# Designing a minibinder against a SurA N-terminal domain-containing protein

Our target is a SurA N-terminal domain-containing protein from Actinomycetes.

Target sequence: MKTPRLLAAAAGAALLLSGCGTANTAAVVEGHRITESGVIETVDQVNMLTTQPVDAGAVLSQLIIEPTVAEVLAERGVTVSDASARSAAASVGSPTPYLLDIIKLSLGIGQLTEDERIEAIERIKDLDISVSPRFGTFDPERGVITAETADWIADPAQ

Starting binder: SEESLKERLIRYVKRFIKKSKNPEDVELFEKILEKIKKNEDPDGKLIPFLILLSHALFFRDIKEASRKLRSFLEKYEERRREKS

Predicted complex (target, then binder):
């Protein structure tokens, strides 16, 4: 009697995993994966808030640098709270985790000392970063994703 | 931690005004500052400005930020005019 429920739950989970595949990677930063679906969902949330679109490369660039800024602040005992990020995103009914991370980054940058800003930039240059060719190449000096000729290679006929 | 999004954006824009050597950019940033101060946009339209301003402050890329912010402001004002 108890095994039928476990089998049904396992089958459901397996189907979801099979449907959401390994092709859903926008970047890997020090072994931590940033999903393409998360980036796109976050772009959609930001763009619902304004008539001026923010592109996926800009969102991805922010997500790549956020952990390093958070780390540098944390070494001085400074943490940008989830409550602060949620308050800034109050007009978004269900903010994505990535949107909250980007808002935390933005609030955290304002709390860096100049020495900490320089330290964070130097750490970002040393990160092990892999970006999906679909997005382009991350430039750690400028903190942007450049779509050199990558759009041509990944272009879906548009 | 008790600084609001609005207060943080005001501080960031003032830092851009202080660092800018381009009078047209100063005029742009002063327009943005006035919109933020009036709090006429509580629906989160300020989030894209926060993202762009914080990034430019972090990387000291004032010219790129100015170009993107000018585009955002021009499209925002254009749509407001079309509604009136």
């Amino acid at each position: 009697m108890k095994t039928p429920r476990l089998l049904a739950a396992a089958a459901g989970a397996a189907l979801l995993l099979s449907g959401c595949g390994t092709a859903n990677t926008a970047a890997v930063v020090e072994g931590h994966r940033i999903t393409e679906s998360g980036v796109i969902e976050t772009v959609d949330q930001v763009n619902m808030l304004t008539t001026q679109p923010v592109d996926a490369g800009a969102v991805l660039s922010q997500l790549i640098i956020e952990p390093t800024v958070a780390e540098v602040l944390a070494e001085r005992g400074v943490t940008v709270s989830d409550a602060s990020a949620r308050s800034a995103a109050a007009s978004v009914g269900s903010p994505t985790p990535y949107l909250l991370d980007i808002i935390k980054l933005s609030l955290g940058i304002g709390q860096l000392t100049e020495d900490e800003r320089i330290e964070a930039i130097e750490r970002i240059k040393d990160l092990d970063i892999s970006v999906s060719p679909r997005f382009g190449t991350f430039d750690p000096e400028r903190g942007v994703i450049t779509a050199e000729t990558a759009d041509w290679i990944a272009d879906p006929a548009q | 931690s008790e600084e609001s999004l609005k207060e943080r954006l005001i501080r960031y824009v003032k830092r851009f005004i202080k660092k800018s050597k381009n009078p047209e950019d100063v005029e742009l940033f002063e327009k943005i500052l006035e919109k933020i101060k009036k709090n006429e946009d509580p629906d989160g339209k300020l989030i894209p400005f926060l993202i762009l301003l914080s990034h430019a402050l972090f990387f000291r890329d004032i010219k790129e930020a100015s170009r993107k912010l000018r585009s955002f402001l021009e499209k925002y004002e254009e749509r407001r005019r079309e509604k009136s």

Nothing here is measured in a lab: every structure and every effect is a computed prediction.

## Helix 3 and its neighbors

Round 1 is F58Q, and the predicted effect on binding is strongly unfavorable. In the parent, our best design so far, F58 on helix 3 nestles among target I65, V69, I109, L112, R117, A120, I121 and I124. With glutamine, the model cannot place the binder reliably. This largely hydrophobic pocket presumably suits a polar amide poorly.

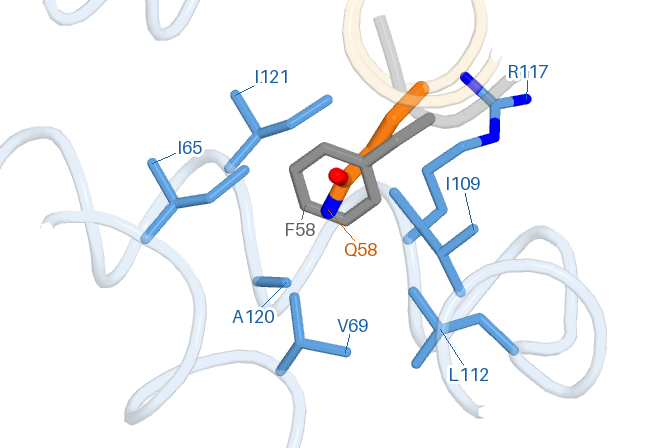
F58Q beside target I65, V69, I109 and I121, with the old side chain gray, the new one orange and target residues blue. In every panel, a dashed line is a polar contact in that particular model; the text follows the consensus of the predictions, so the two can differ.

In round 2, the H55Y, I62L variant is predicted to bind about as strongly as the parent, which stays. Tyrosine keeps histidine's contact with target Q62 and its hydrogen bond to the G143 backbone, and also reaches I65 and L105. Binder position 62 makes no lasting contact either way. Elsewhere, binder R8 loses a hydrogen bond, perhaps offsetting the added packing.

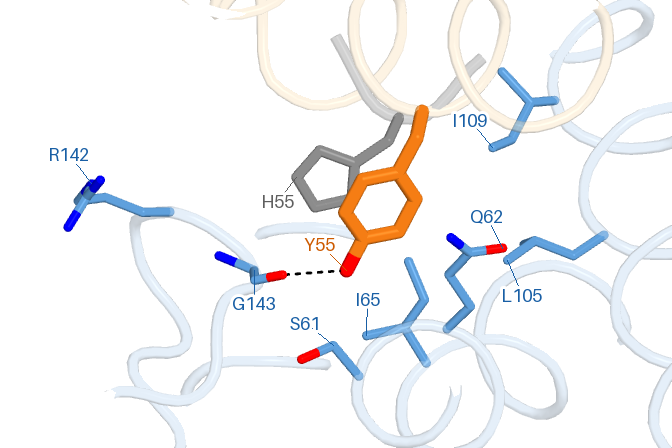
H55Y with target Q62, I65, L105 and G143.

Round 3 brings F58V and D61Q, and predicted binding is diminished. Valine keeps the backbone hydrogen bond to target R117 but packs against only I109. Binder Q61, in the following loop, leans on target R142, which aspartate merely grazed. The emptied pocket is the likelier cause, though the substitutions come together.

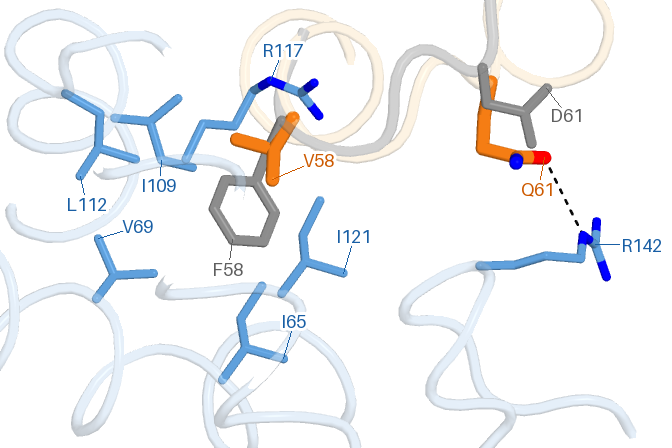
F58V and D61Q with target I109, R117 and R142.

Looking at S54D in round 4, the computed verdict is unfavorable. Aspartate retains serine's hydrogen bond to target S106 but loses its packing against S106 and I109. On binder helix 1, R8 and Y12 lose their hydrogen bonds to the target backbone. This snug spot may not accommodate a charge.

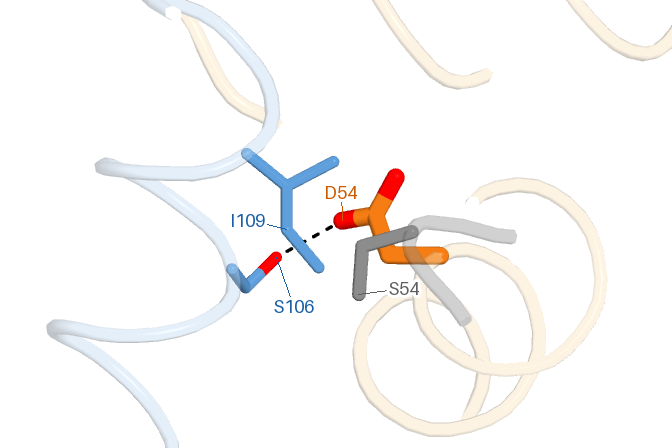
S54D with target S106 and I109.

Round 5 is F58Y, with a strongly unfavorable predicted effect. Tyrosine adds only a hydroxyl, yet the model finds no dependable bound arrangement. A polar tip may be costly in the hydrophobic pocket.

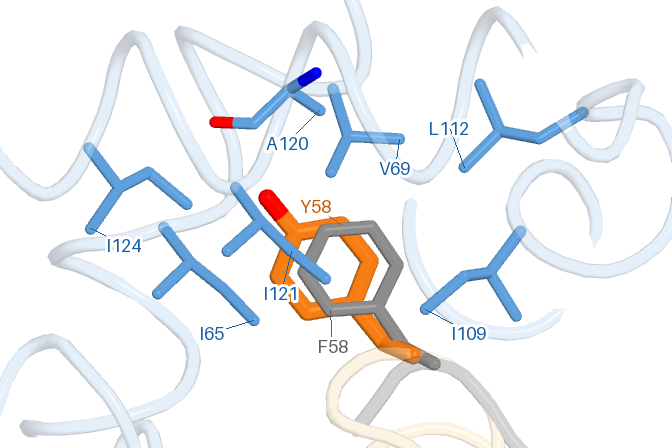
F58Y with target I65, V69, I109 and I124.

In round 6, the F59L, S71E variant is expected to bind less strongly. Binder F59 rests against target I65 and E141 through G143, whereas leucine only brushes R117 and R142. On binder helix 4, E71 loses serine's hydrogen bond to target Q52. Either loss could matter.

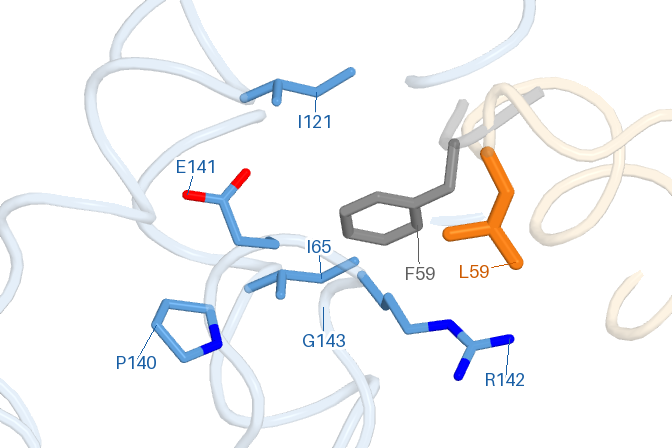
F59L with target I65, E141, R142 and G143.

Round 7 brings F59Y and S71T, and predicted binding is roughly preserved, so we keep the parent. Tyrosine stays against target E141 through G143 and trades I65 for I121. Binder T71 also loses the bond to target Q52, suggesting that this bond is dispensable and that the missing ring mattered more in round 6.

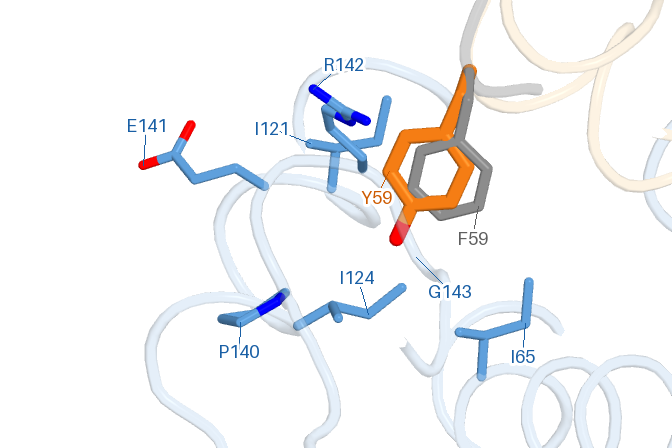
F59Y with target I121, E141, R142 and G143.

## The two ends of helix 3

Looking at P48G in round 8, the computed verdict is favorable, and this becomes the parent. Proline packs against target T50, while glycine hardly reaches L49 or T50. However, binder I47 gains target A88, and binder L52 gains target Q52. Removing the rigid ring may let the helix settle differently.

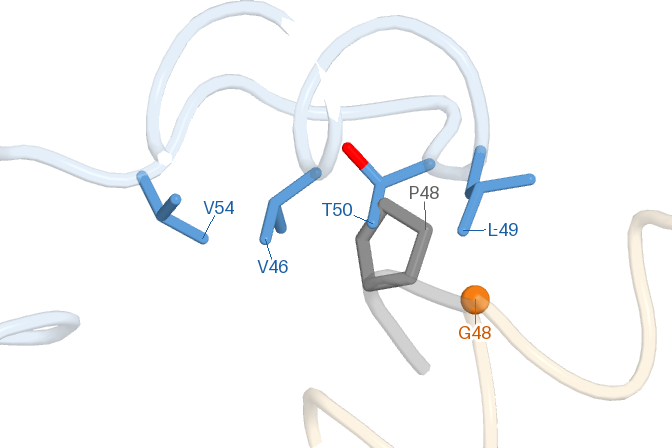
P48G with target L49 and T50.

Round 9 combines G44P and L50Q, and the predicted effect is unfavorable. In the loop before helix 3, proline touches target S91, where glycine had no lasting partner. Glutamine hydrogen-bonds to target S106, which leucine only skimmed. These added contacts do not explain the decline.

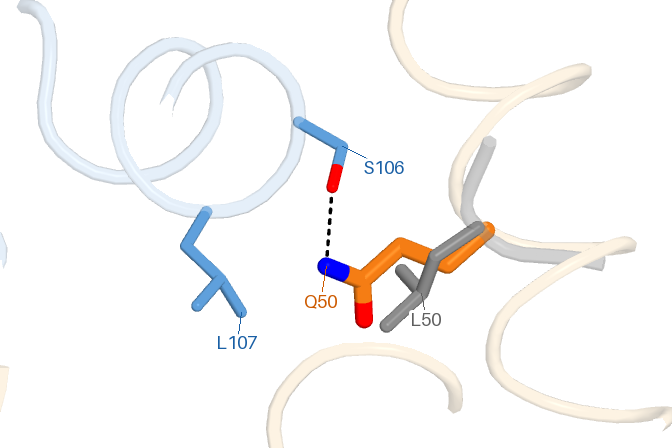
L50Q with target S106 and L107.

In round 10, the G44P, R60E variant is predicted to bind more strongly, and both substitutions carry forward. This time P44 has no steady target contact. In the loop after helix 3, binder R60 pairs with target E114 but sits near the like-charged R117. Glutamate reverses that, forming a salt bridge with R117 while lying near E114. That pairing may fit better, but we cannot separate it from any stiffening by proline.

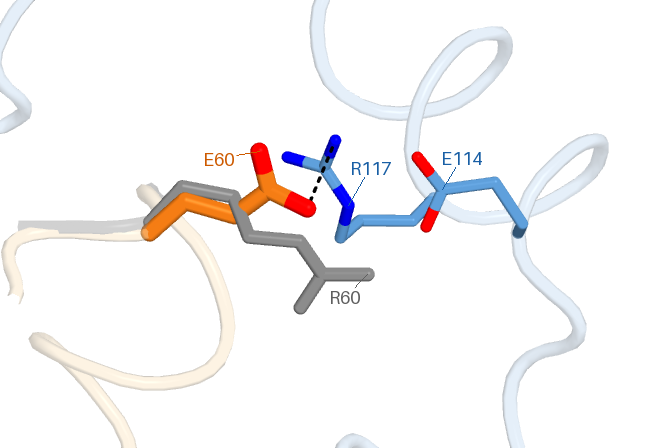
R60E with target E114 and R117.

## Helix 1 and the helices beside it

Round 11 brings K19Y, and predicted binding is greatly diminished. In this parent, K19 on helix 1 forms a salt bridge with target E114. Tyrosine finds no stable partner, and binder R15, I51 and H55 each lose a hydrogen bond. With binder E60 also near target E114, a positive charge here may be especially useful.

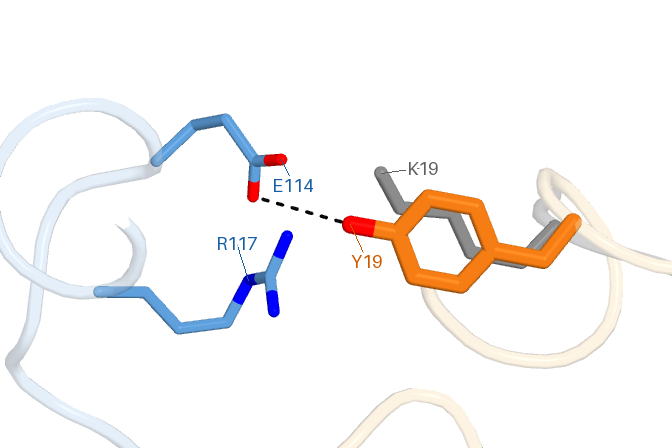
K19Y with target E114 and R117.

Looking at H55Y with K75Y in round 12, the computed verdict is favorable, giving us a new parent. Histidine hydrogen-bonds to the backbone of target R142 and G143. Tyrosine bonds to that of S61 and G143, and packs against Q62, I65 and L105 too. On helix 4, Y75 meets target T51, where lysine had no lasting contact. Both rings add packing, but H55Y was part of a neutral pair earlier, so the gain may depend on Y75 or the changed parent.

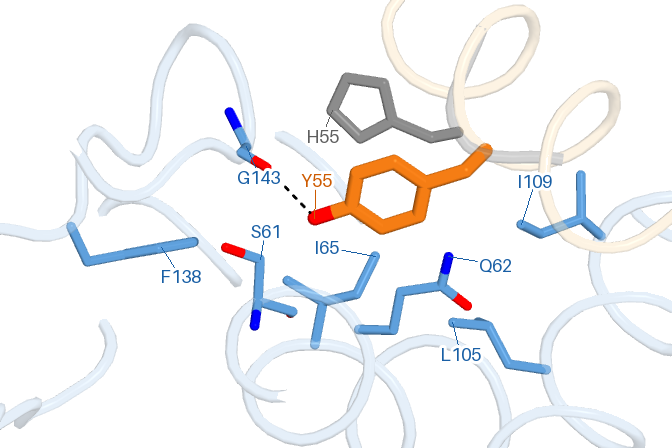
H55Y with target S61, Q62, I65, L105 and G143.

Round 13 combines R8K and F58Y, and the predicted effect is unfavorable. Lysine still touches target L107 but loses arginine's hydrogen bond to its backbone. Unlike in round 5, Y58 occupies the pocket, bonding to the target I121 backbone and losing A120. The hydroxyl can evidently fit, though it may still carry a cost, and R8K could contribute.

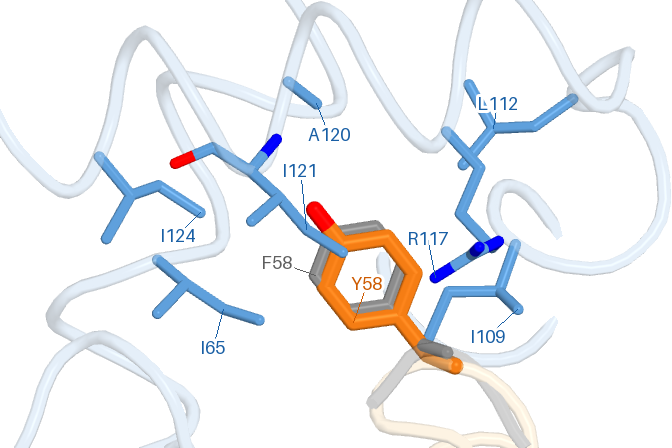
F58Y with target I65, I109, A120 and I121.

In round 14, the R8L, L52Q variant is predicted to bind more strongly and becomes the parent. Leucine keeps the packing against target L107, a natural hydrophobic partner, without arginine's hydrogen bond, so that bond appears optional. Binder Q52 trades leucine's packing on target T50, Q52 and V54 for a hydrogen bond to the target Q52 backbone. Either substitution could supply the gain.

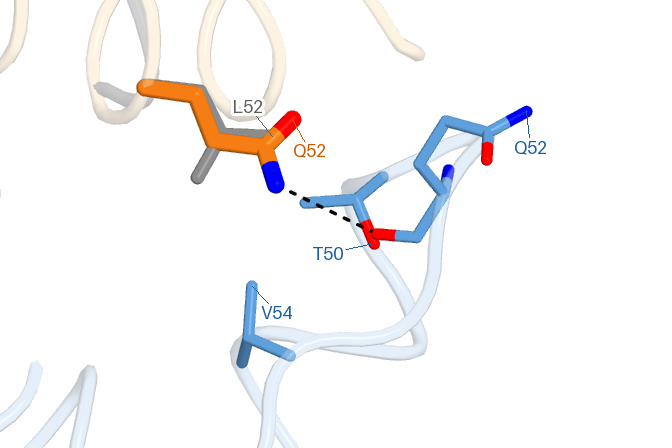
L52Q with target T50, Q52 and V54.

Round 15 brings R11K and F72L, and predicted binding is diminished. Lysine keeps the hydrogen bond to the target G110 backbone but loses arginine's packing there, and nearby binder R15 loses its bonds to target I109 and G110. Binder position 72 has no steady contact either way. Arginine's broad, flat tip may support this network better, although F72L could affect the binder's own fold.

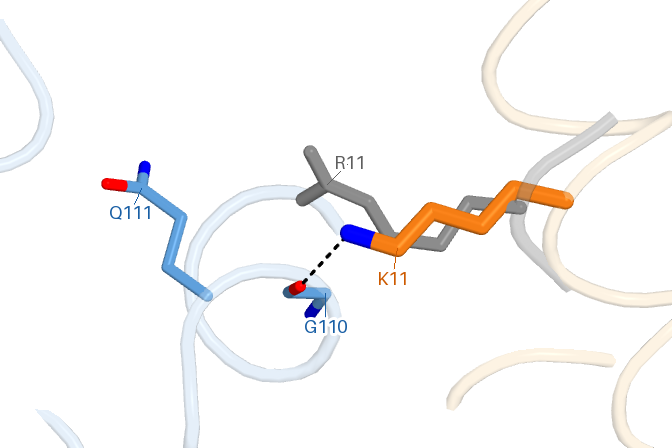
R11K with target G110 and Q111.

## Helix 3 along the target's S106 and T50

Looking at L50Q alone in round 16, the computed verdict is strongly unfavorable. The parent's L50 hydrogen-bonds through its backbone to target S106, and glutamine also bonds to S106. Meanwhile, binder R11 loses its packing on target G110, and binder R15 its bond to I109. Leucine may help position helix 1, and this result makes L50Q the likelier cause in round 9.

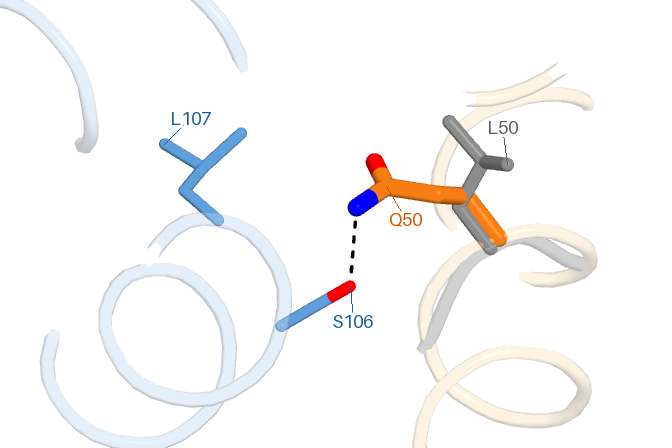
L50Q with target S106 and L107.

Round 17 combines K45F and R79K, and the predicted effect is unfavorable. Phenylalanine keeps lysine's packing against target L49, T50 and T51 but loses the hydrogen bond to the M48 backbone. Binder position 79 has no lasting contact before or after. The lost bond is a plausible cause, though untested alone.

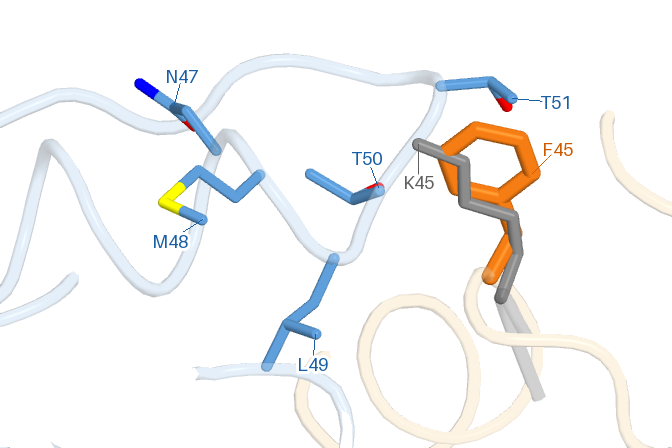
K45F with target M48, L49, T50 and T51.

## The whole interface

The best design comes from round 14 and carries R8L, G44P, P48G, L52Q, H55Y, R60E and K75Y. It is predicted to bind far better than the starting design, with a confidently modelled interface.

Final binder: SEESLKELLIRYVKRFIKKSKNPEDVELFEKILEKIKKNEDPDPKLIGFLIQLSYALFFEDIKEASRKLRSFLEYYEERRREKS

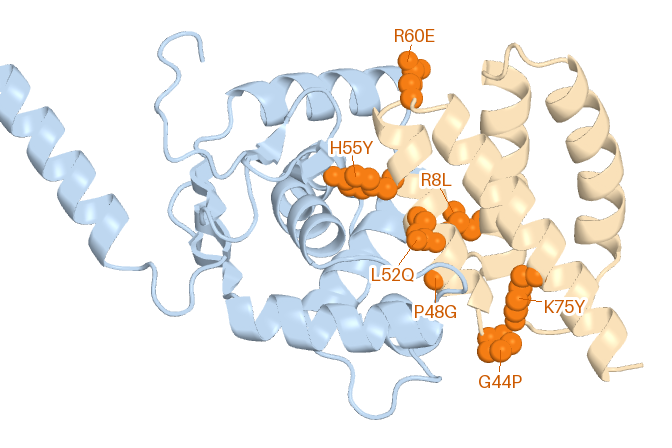
The final complex, with the target pale blue, the binder pale orange and side chains that differ from the start as orange spheres.

So what does this target want? The predictions favor phenylalanine at binder position 58, filling the pocket around target I65, V69, I109 and I121. Beside it, they favor an aromatic ring at 59, a small uncharged serine at 54 and leucine at 50. They also prefer glycine to proline at 48.

On binder helix 1, they favor K19 facing target E114, with R11, Y12 and R15 hydrogen-bonding to the target backbone around G110. At the start of helix 3, K45 appears useful for reaching the target M48 backbone. Binder P44 with E60, Y55 with Y75, and L8 with Q52 are supported only as pairs.

The predictions argue against shrinking F58 or making it polar, putting aspartate at 54 or glutamine at 50, and giving up the salt bridge from K19.